# A helical minibinder for TerB, one substitution at a time

The target is TerB, a tellurite resistance protein from Bacteroidota, and the sequence used here may be a single domain of it. The site combines an aromatic stretch of its N-terminal helix with a nearby patch of polar and charged residues.

Target sequence: MIGFFEHQYLSYKKNHIKNLLALAKVDGHMHEKEEALLYKIGKRYGLKDRQVKELVDSDEKHFMNVPDNHNDRMNLLYDLVLMVYADDVVDKHEIEFCEEAVEQFGMKKELVKWLLEEFHKGTPPPPDEWEEIKRAARENFSIQN

Starting minibinder, 90 residues: MTDVEEIMQSKKKWMYEVFEKMKAYARSKGMSKKEIEAFFQEGLEMFQKEREVVVKDEAKSPEDAKYIKEEFKKAIEDLKKKFREFLASQ

Predicted complex (target, then binder):
């Protein structure tokens, strides 16, 4: 049935947005600039604004659902760092959320500070630099054993 | 393991999980063999669409694109075999 496959196709993309919502609502309130950024990210992931709005408006508690590969974990961190920088103030609770996420990825929490520095001055790394950052993160911040 | 190898492990896992859900759904609806065949064909089309997305988004070289396409092909061929076994069991 058409509805069955549409649901399966979109479910993992919606998971990415759910992870970002968990960060955005970490203190119970979502900043206006963070909400705007979620719609931009949702569009990049092929979600319609209506689909993002359904997730944003949901009363469901969102917990981190860890991606199962390094590439998807790092691309989630990319968007998490964008969310942390979305307003003028870097929030301690959002940094702690990112540190907990990184540890769930099997990586050292110091990766968060390192990534924040790579996004310093509000400009995310360009795509070719991001590929190298993903590789460097695995090499330098993986928890061994 | 390279980044595209990890991505493909994840995508193949997803395809097999969808296939298991398709079997459960087909059973729960009491689909005829003809309906099951059409349903499986729709699933194959979704997997092929996802292949195109992954190539576009994740291939950083022609070698990456070739690897992604080959891994999708292997998984789809295996799923076609498993589908024939499922259909025969109905």
């Amino acid at each position: 049935m058409i509805g069955f496959f549409e649901h399966q196709y979109l479910s993992y993309k919606k998971n990415h947005i759910k992870n970002l919502l968990a960060l955005a609502k970490v203190d119970g309130h979502m900043h206006e600039k963070e909400e705007a950024l979620l719609y931009k990210i949702g569009k990049r992931y092929g979600l319609k604004d209506r689909q993002v709005k359904e997730l944003v408006d949901s009363d469901e508690k969102h917990f981190m659902n860890v991606p199962d590969n390094h590439n998807d974990r790092m691309n989630l961190l990319y968007d998490l760092v964008l969310m942390v920088y979305a307003d003028d103030v870097v929030d301690k609770h959002e940094i702690e959320f990112c540190e907990e996420a990184v540890e769930q990825f099997g990586m050292k929490k110091e990766l968060v500070k390192w990534l924040l520095e790579e996004f310093h001055k509000g400009t995310p790394p360009p795509p070719d630099e991001w590929e190298e950052i993903k590789r460097a993160a695995r090499e330098n911040f993986s928890i061994q054993n | 393991m390279t980044d595209v190898e990890e991505i493909m492990q994840s995508k193949k896992k997803w395809m097999y999980e969808v296939f298991e859900k398709m079997k459960a759904y087909a059973r729960s609806k009491g689909m005829s063999k003809k309906e099951i065949e059409a349903f499986f064909q729709e699933g194959l089309e979704m997997f092929q669409k996802e292949r195109e997305v992954v190539v576009k988004d994740e291939a950083k070289s022609p070698e990456d694109a070739k690897y992604i396409k080959e891994e999708f092909k292997k998984a789809i061929e295996d799923l076609k075999k498993k589908f024939r076994e499922f259909l025969a069991s109905q």

Every structure and binding effect here, however plausible, is computed rather than measured. Each mutant carries one substitution in the binder and is compared with the parent, the best design up to that point. The first parent has no reliably modelled position on the target.

## The binder's first and second helices

The first mutant is S10R, which puts a long, positive side chain in place of a serine on helix 1 whose contacts are unknown. Benchmarked against the parent, it ranks lower for predicted binding. It has no dependable placement either, so contacts cannot explain the drop.

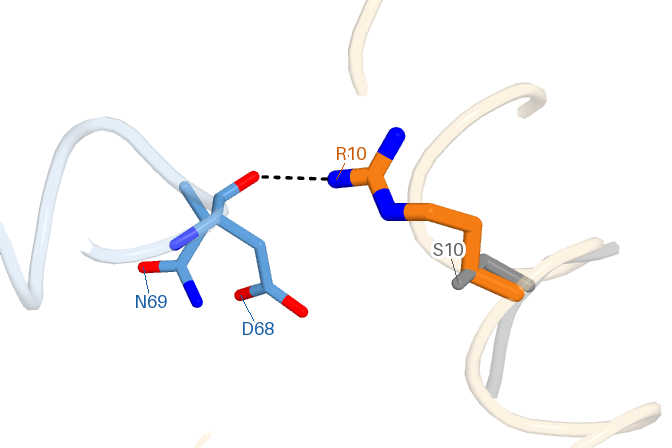
S10R near target D68 and N69, with the old binder laid onto the new pose; close-ups show the old side chain in gray, the new in orange and target residues in blue. Only one of the repeated predictions is pictured each time, with dashes for its possible hydrogen bonds; a bond that most other predictions lack is treated as absent in the text.

E50, on helix 2, likewise has no known partners. Swap in E50Q, which keeps the shape but removes the charge, and the binder ends up weaker in the prediction. Its position stays uncertain, so the value of the carboxylate is only an inference.

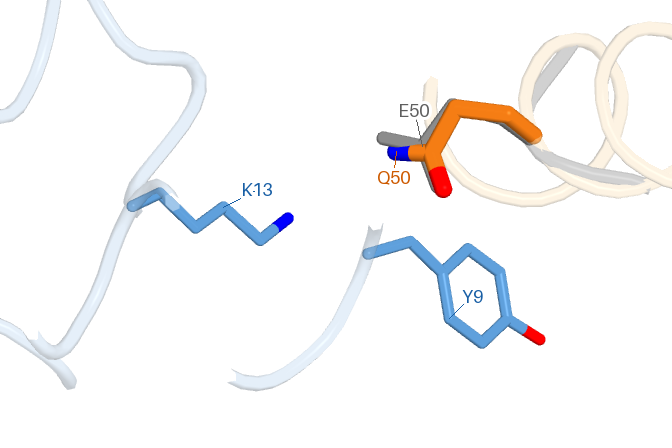
E50Q with target Y9 and K13, the old binder laid onto the new pose.

F39Y adds a hydroxyl to a helix 2 ring whose contacts are also unresolved. The mutant behaves as a poorer binder in the model. It remains unplaced, and one guess is that this position dislikes a polar tip.

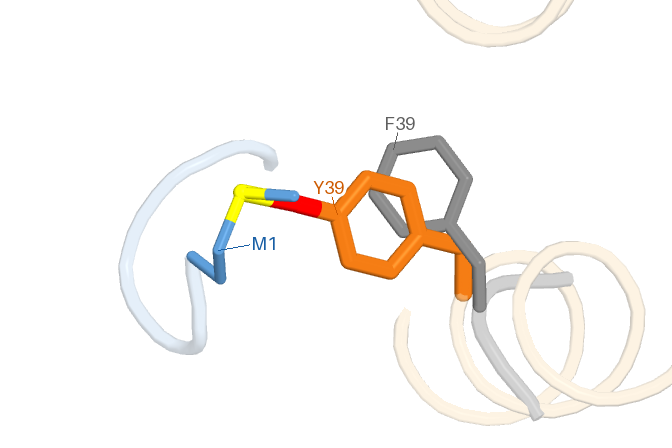
F39Y with target M1, the old binder laid onto the new pose.

## Facing the target's aromatic residues

M22F replaces a flexible helix 1 methionine, as yet without assignable contacts, with a rigid ring. Relative to the parent, it makes the predicted interaction stronger. A credible complex now emerges, with F22 resting against target F4 and F5, probably because a flat, nonpolar ring suits those phenylalanines. This mutant becomes the parent.

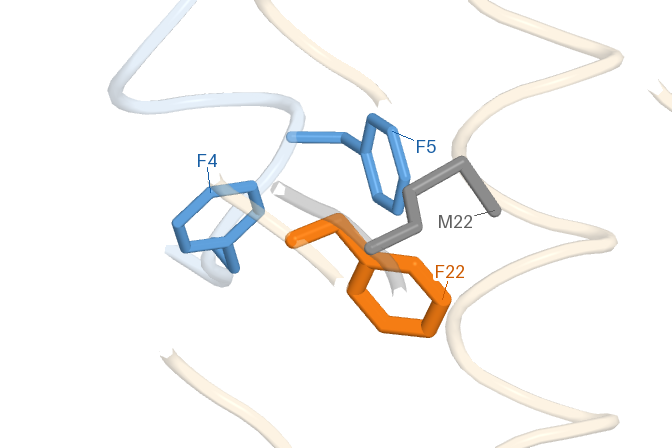
M22F with target F4 and F5.

Next door, K21L changes a lysine that grazes target F4 and Q8. Predicted affinity decreases, and the binder can no longer be placed with confidence. Such light contact explains little, though lysine may suit a partly wet edge better than leucine does.

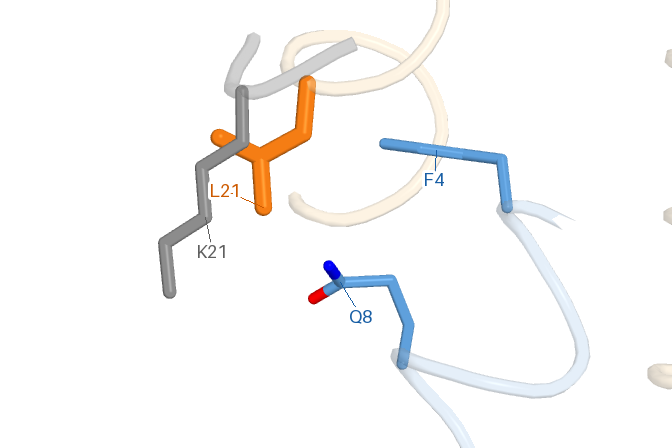
K21L with target F4 and Q8.

K49H shortens a helix 2 lysine that lies against target Y9. Benchmarked against the parent, it ranks lower for computed binding, and the docking becomes uncertain. Lysine's flexible carbon chain may fit along the tyrosine in a way a rigid ring cannot.

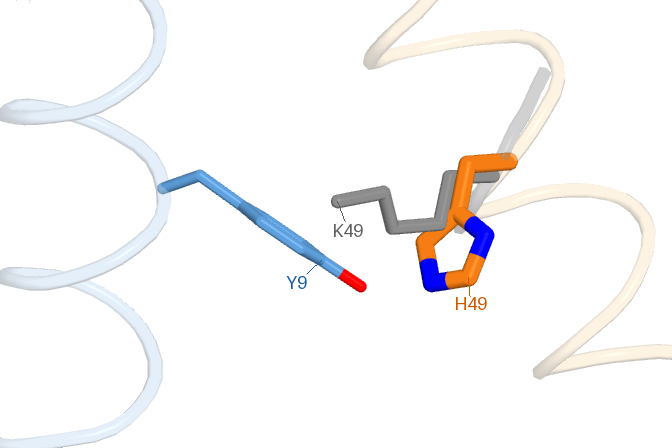
K49H with target Y9.

In this parent, the binder's F39 leans on target F4. Swap in F39L and the binder is predicted to bind about as well as before. L39 reaches F4 and F5, while the binder's E42 loses both its contact with F5 and its closeness to the similarly charged target E6. Together with F39Y, this suggests that nonpolar character matters more here than a ring. The parent keeps F39.

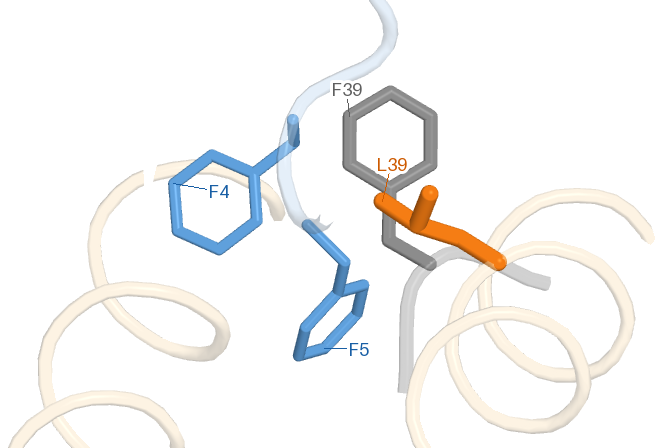
F39L with target F4 and F5.

F22H puts a smaller, polar ring in place of the one against target F4 and F5. The mutant behaves as a far weaker binder in the prediction and loses its defined placement. Since phenylalanine also beats methionine, the position seems to want a side chain that is both aromatic and hydrophobic.

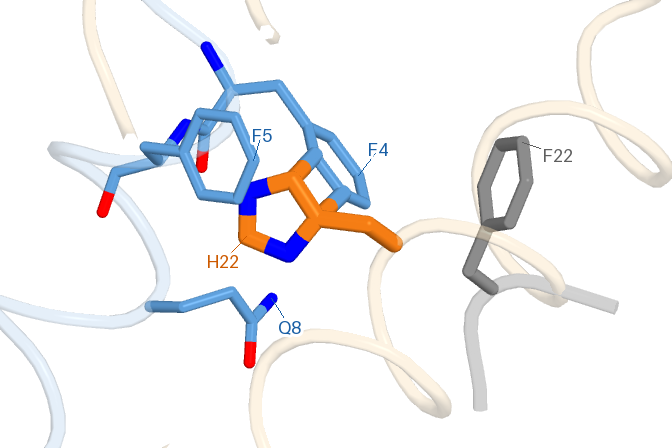
F22H with target F4, F5 and Q8.

G43L adds a side chain where a helix 2 glycine just brushes target F5. Relative to the parent, the modelled interaction is weaker, with no trustworthy arrangement of the two proteins. Leucine may crowd the space that glycine leaves for F5.

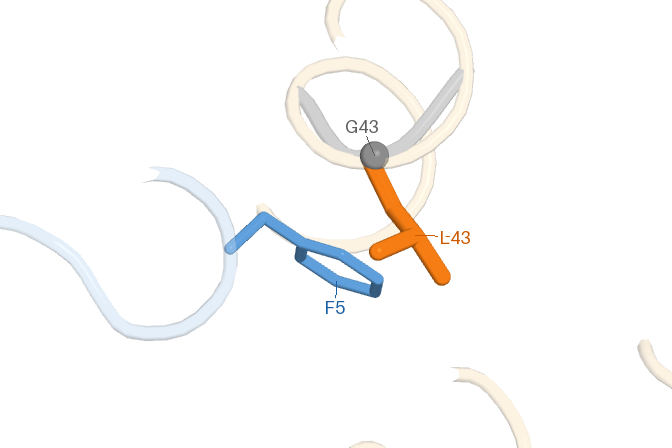
G43L with target F5, the mutant laid onto the parent's pose.

K11I replaces a helix 1 lysine that lies along target Y12 and hydrogen bonds to it. Predicted affinity falls sharply, and the pose becomes unreliable. Isoleucine is shorter and has no side-chain donor, which likely costs both the reach and the bond.

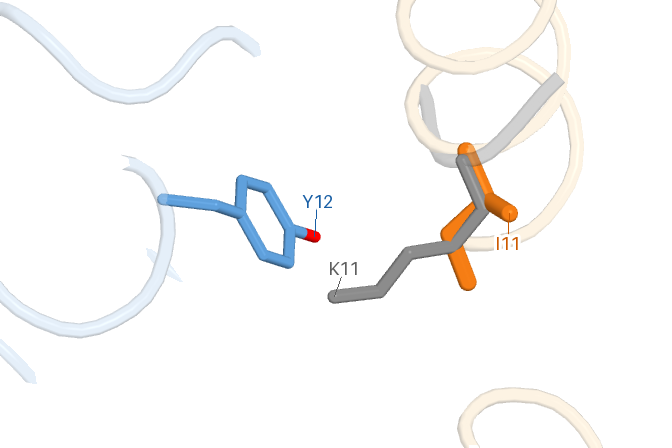
K11I with target Y12, the mutant laid onto the parent's pose.

Y25L removes a helix 1 ring that sits against target F4. Benchmarked against the parent, it ranks lower for predicted binding, and its placement is in doubt. Leucine probably covers F4 less well than a broad aromatic face.

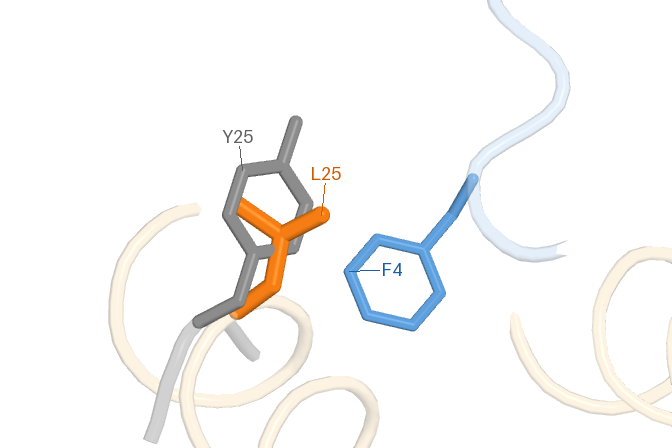
Y25L with target F4.

The binder's F40, on helix 2, only skims target F5. Swap in F40H and the binder ends up stronger in the model. H40 makes no persistent contact with the target, but the binder's E42 gains a hydrogen bond to the backbone of target E6. The benefit may be indirect, through a small shift in how helix 2 sits. F40H joins M22F in the parent.

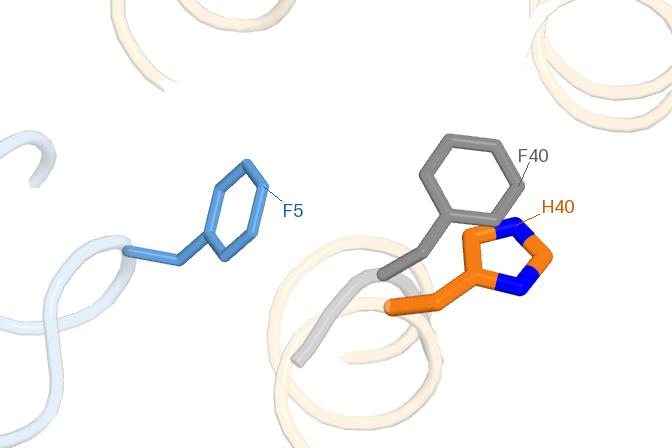
F40H with target F5.

## Helix 1 and the polar patch

K13E reverses the charge of a binder lysine in glancing contact with target D68. The mutant behaves as a much poorer binder in the prediction, without a settled pose. Repulsion between the new glutamate and D68 is the likely cause.

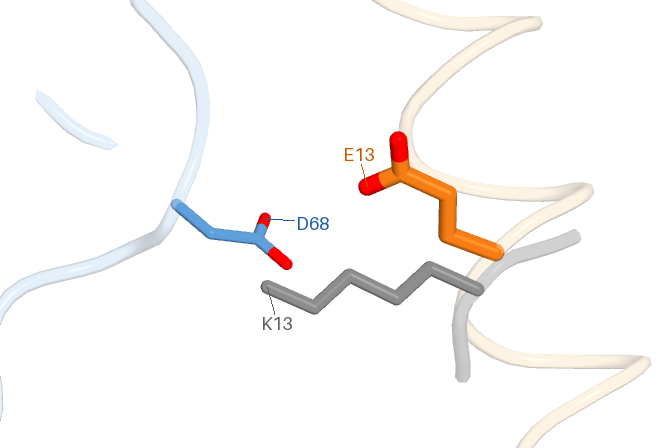
K13E with target D68.

E6D trims a carbon from a binder glutamate that rests on target N69 and forms a salt bridge with R138. Relative to the parent, it makes the computed interaction weaker. Yet D6 keeps both contacts and adds a hydrogen bond to the backbone of target H70. The contacts do not explain the loss, though aspartate generally supports a helix less well.

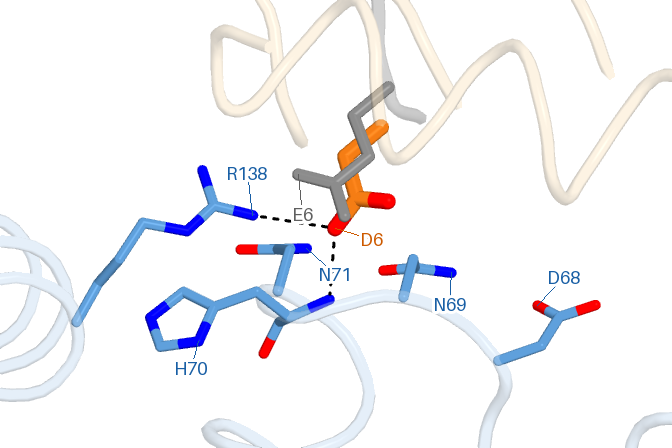
E6D with target D68, N69, H70, N71 and R138.

I7R brings a long, charged side chain to where the binder's isoleucine meets target N71. Predicted affinity drops steeply, and no convincing placement remains. Although the acidic target D72 is nearby, arginine may be too large or too polar for this spot.

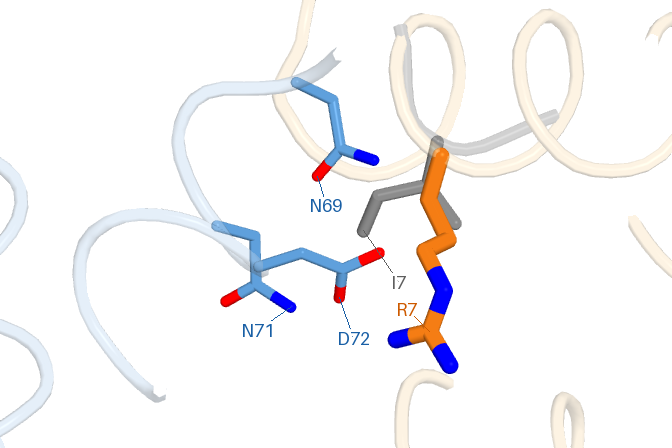
I7R with target N69, N71 and D72.

I7L changes the same isoleucine, against target N71, to its isomer. Benchmarked against the parent, this mutant ranks far higher for predicted binding. L7 makes only faint contact with target N69, N71 and D72, which does not account for so large a gain. Leucine stays compact and nonpolar while favoring helices more than isoleucine does, so it may help helix 1 sit well. I7L is carried into the parent.

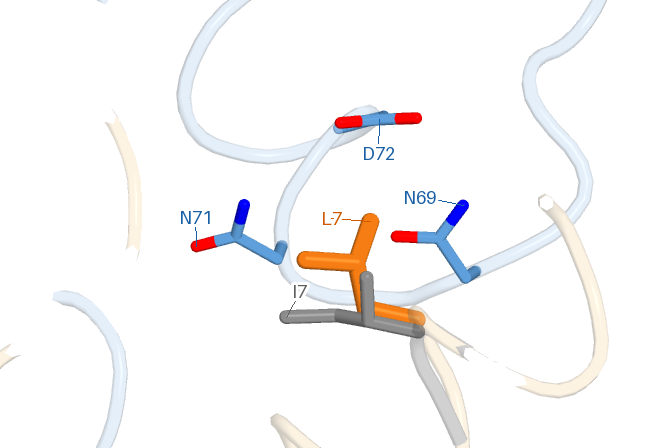
I7L with target N69, N71 and D72.

## Along the target's N-terminal helix

Y25F takes the hydroxyl off the binder tyrosine beside target F4. With it swapped in, the binder is expected to bind much like the parent. F25 still lies against F4, and given Y25L, the ring appears to matter more than the hydroxyl. The parent keeps Y25.

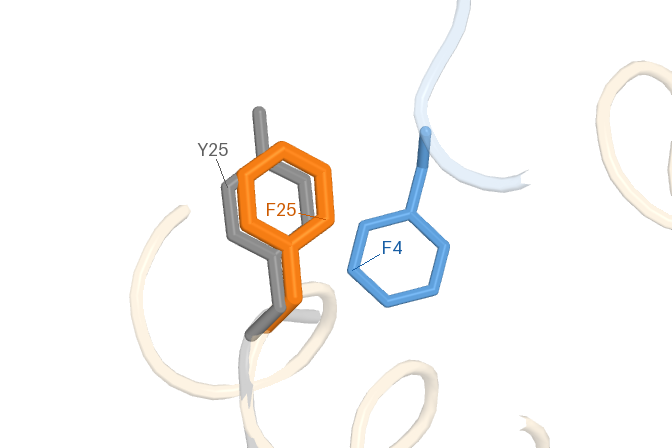
Y25F with target F4.

K49W puts the largest aromatic side chain in place of the lysine along target Y9. The mutant behaves as a far weaker binder in the model, and its position is unresolved. Histidine also loses ground here, so a slim, flexible, charged chain may fit better than either ring.

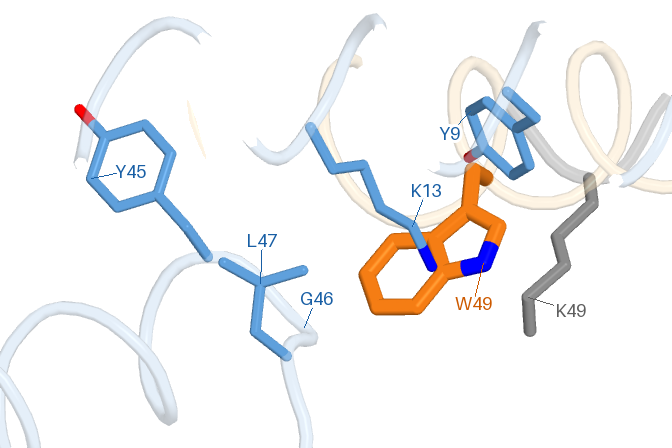
K49W with target Y9, K13, Y45, G46 and L47, the mutant laid onto the parent's pose.

E42L replaces a helix 2 glutamate that nestles against target G3, F5 and E6 and hydrogen bonds to the backbone of F5 and E6, despite sharing the charge of E6. Relative to the parent, the predicted interaction is weaker. L42 retains only a light touch on F5. The backbone bonds seem to be worth more than relief from the repulsion.

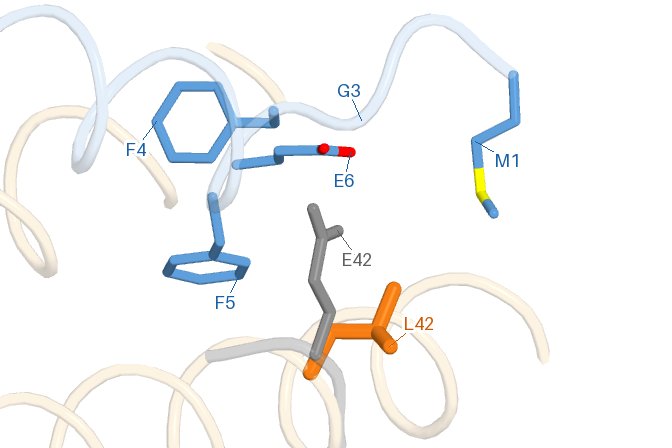
E42L with target M1, G3, F4, F5 and E6.

## What TerB wants from a binder

The best design carries I7L, M22F and F40H. It has a confidently modelled interface and is predicted to bind far better than the starting design.

Final sequence: MTDVEELMQSKKKWMYEVFEKFKAYARSKGMSKKEIEAFHQEGLEMFQKEREVVVKDEAKSPEDAKYIKEEFKKAIEDLKKKFREFLASQ

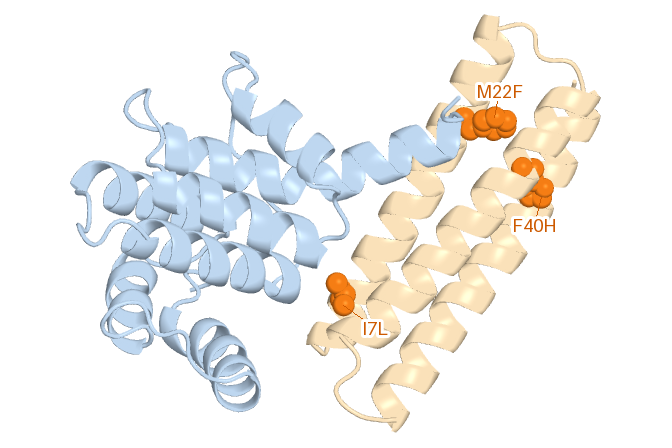
The final complex, with the target pale blue, the binder pale orange and the side chains that differ from the start as orange spheres.

The predictions favor a hydrophobic cradle for target F4 and F5: phenylalanine at binder position 22, tyrosine or phenylalanine at 25, and phenylalanine or leucine at 39. Binder V18 and M46 also contact F5 in the final model, though neither is varied. Nearby, glycine is preferred to leucine at 43, and histidine to phenylalanine at 40.

Target Y9 and Y12 are met by the binder's untested W14 and by long, charged side chains: K49 against Y9, K11 hydrogen bonding to Y12, and E50 bonding to both. Binder E42 holds the backbone at the start of the same target helix.

At the polar patch, the predictions favor complementary charges, with binder K13 paired with target D68 and binder E6 with target R138. Binder S10 hydrogen bonds to D68 and N69, and leucine is the best residue tried at 7. Untested salt bridges join binder D3 to target R138 and binder K60 to target E131.

The computed results argue against polar groups at binder positions 22 and 39, arginine at 7 or 10, an acid at 13, a shorter acid at 6 and rings at 49. They also argue against trading away the charge at 11, 21, 42 or 50, even though these residues sit beside the target's aromatic rings.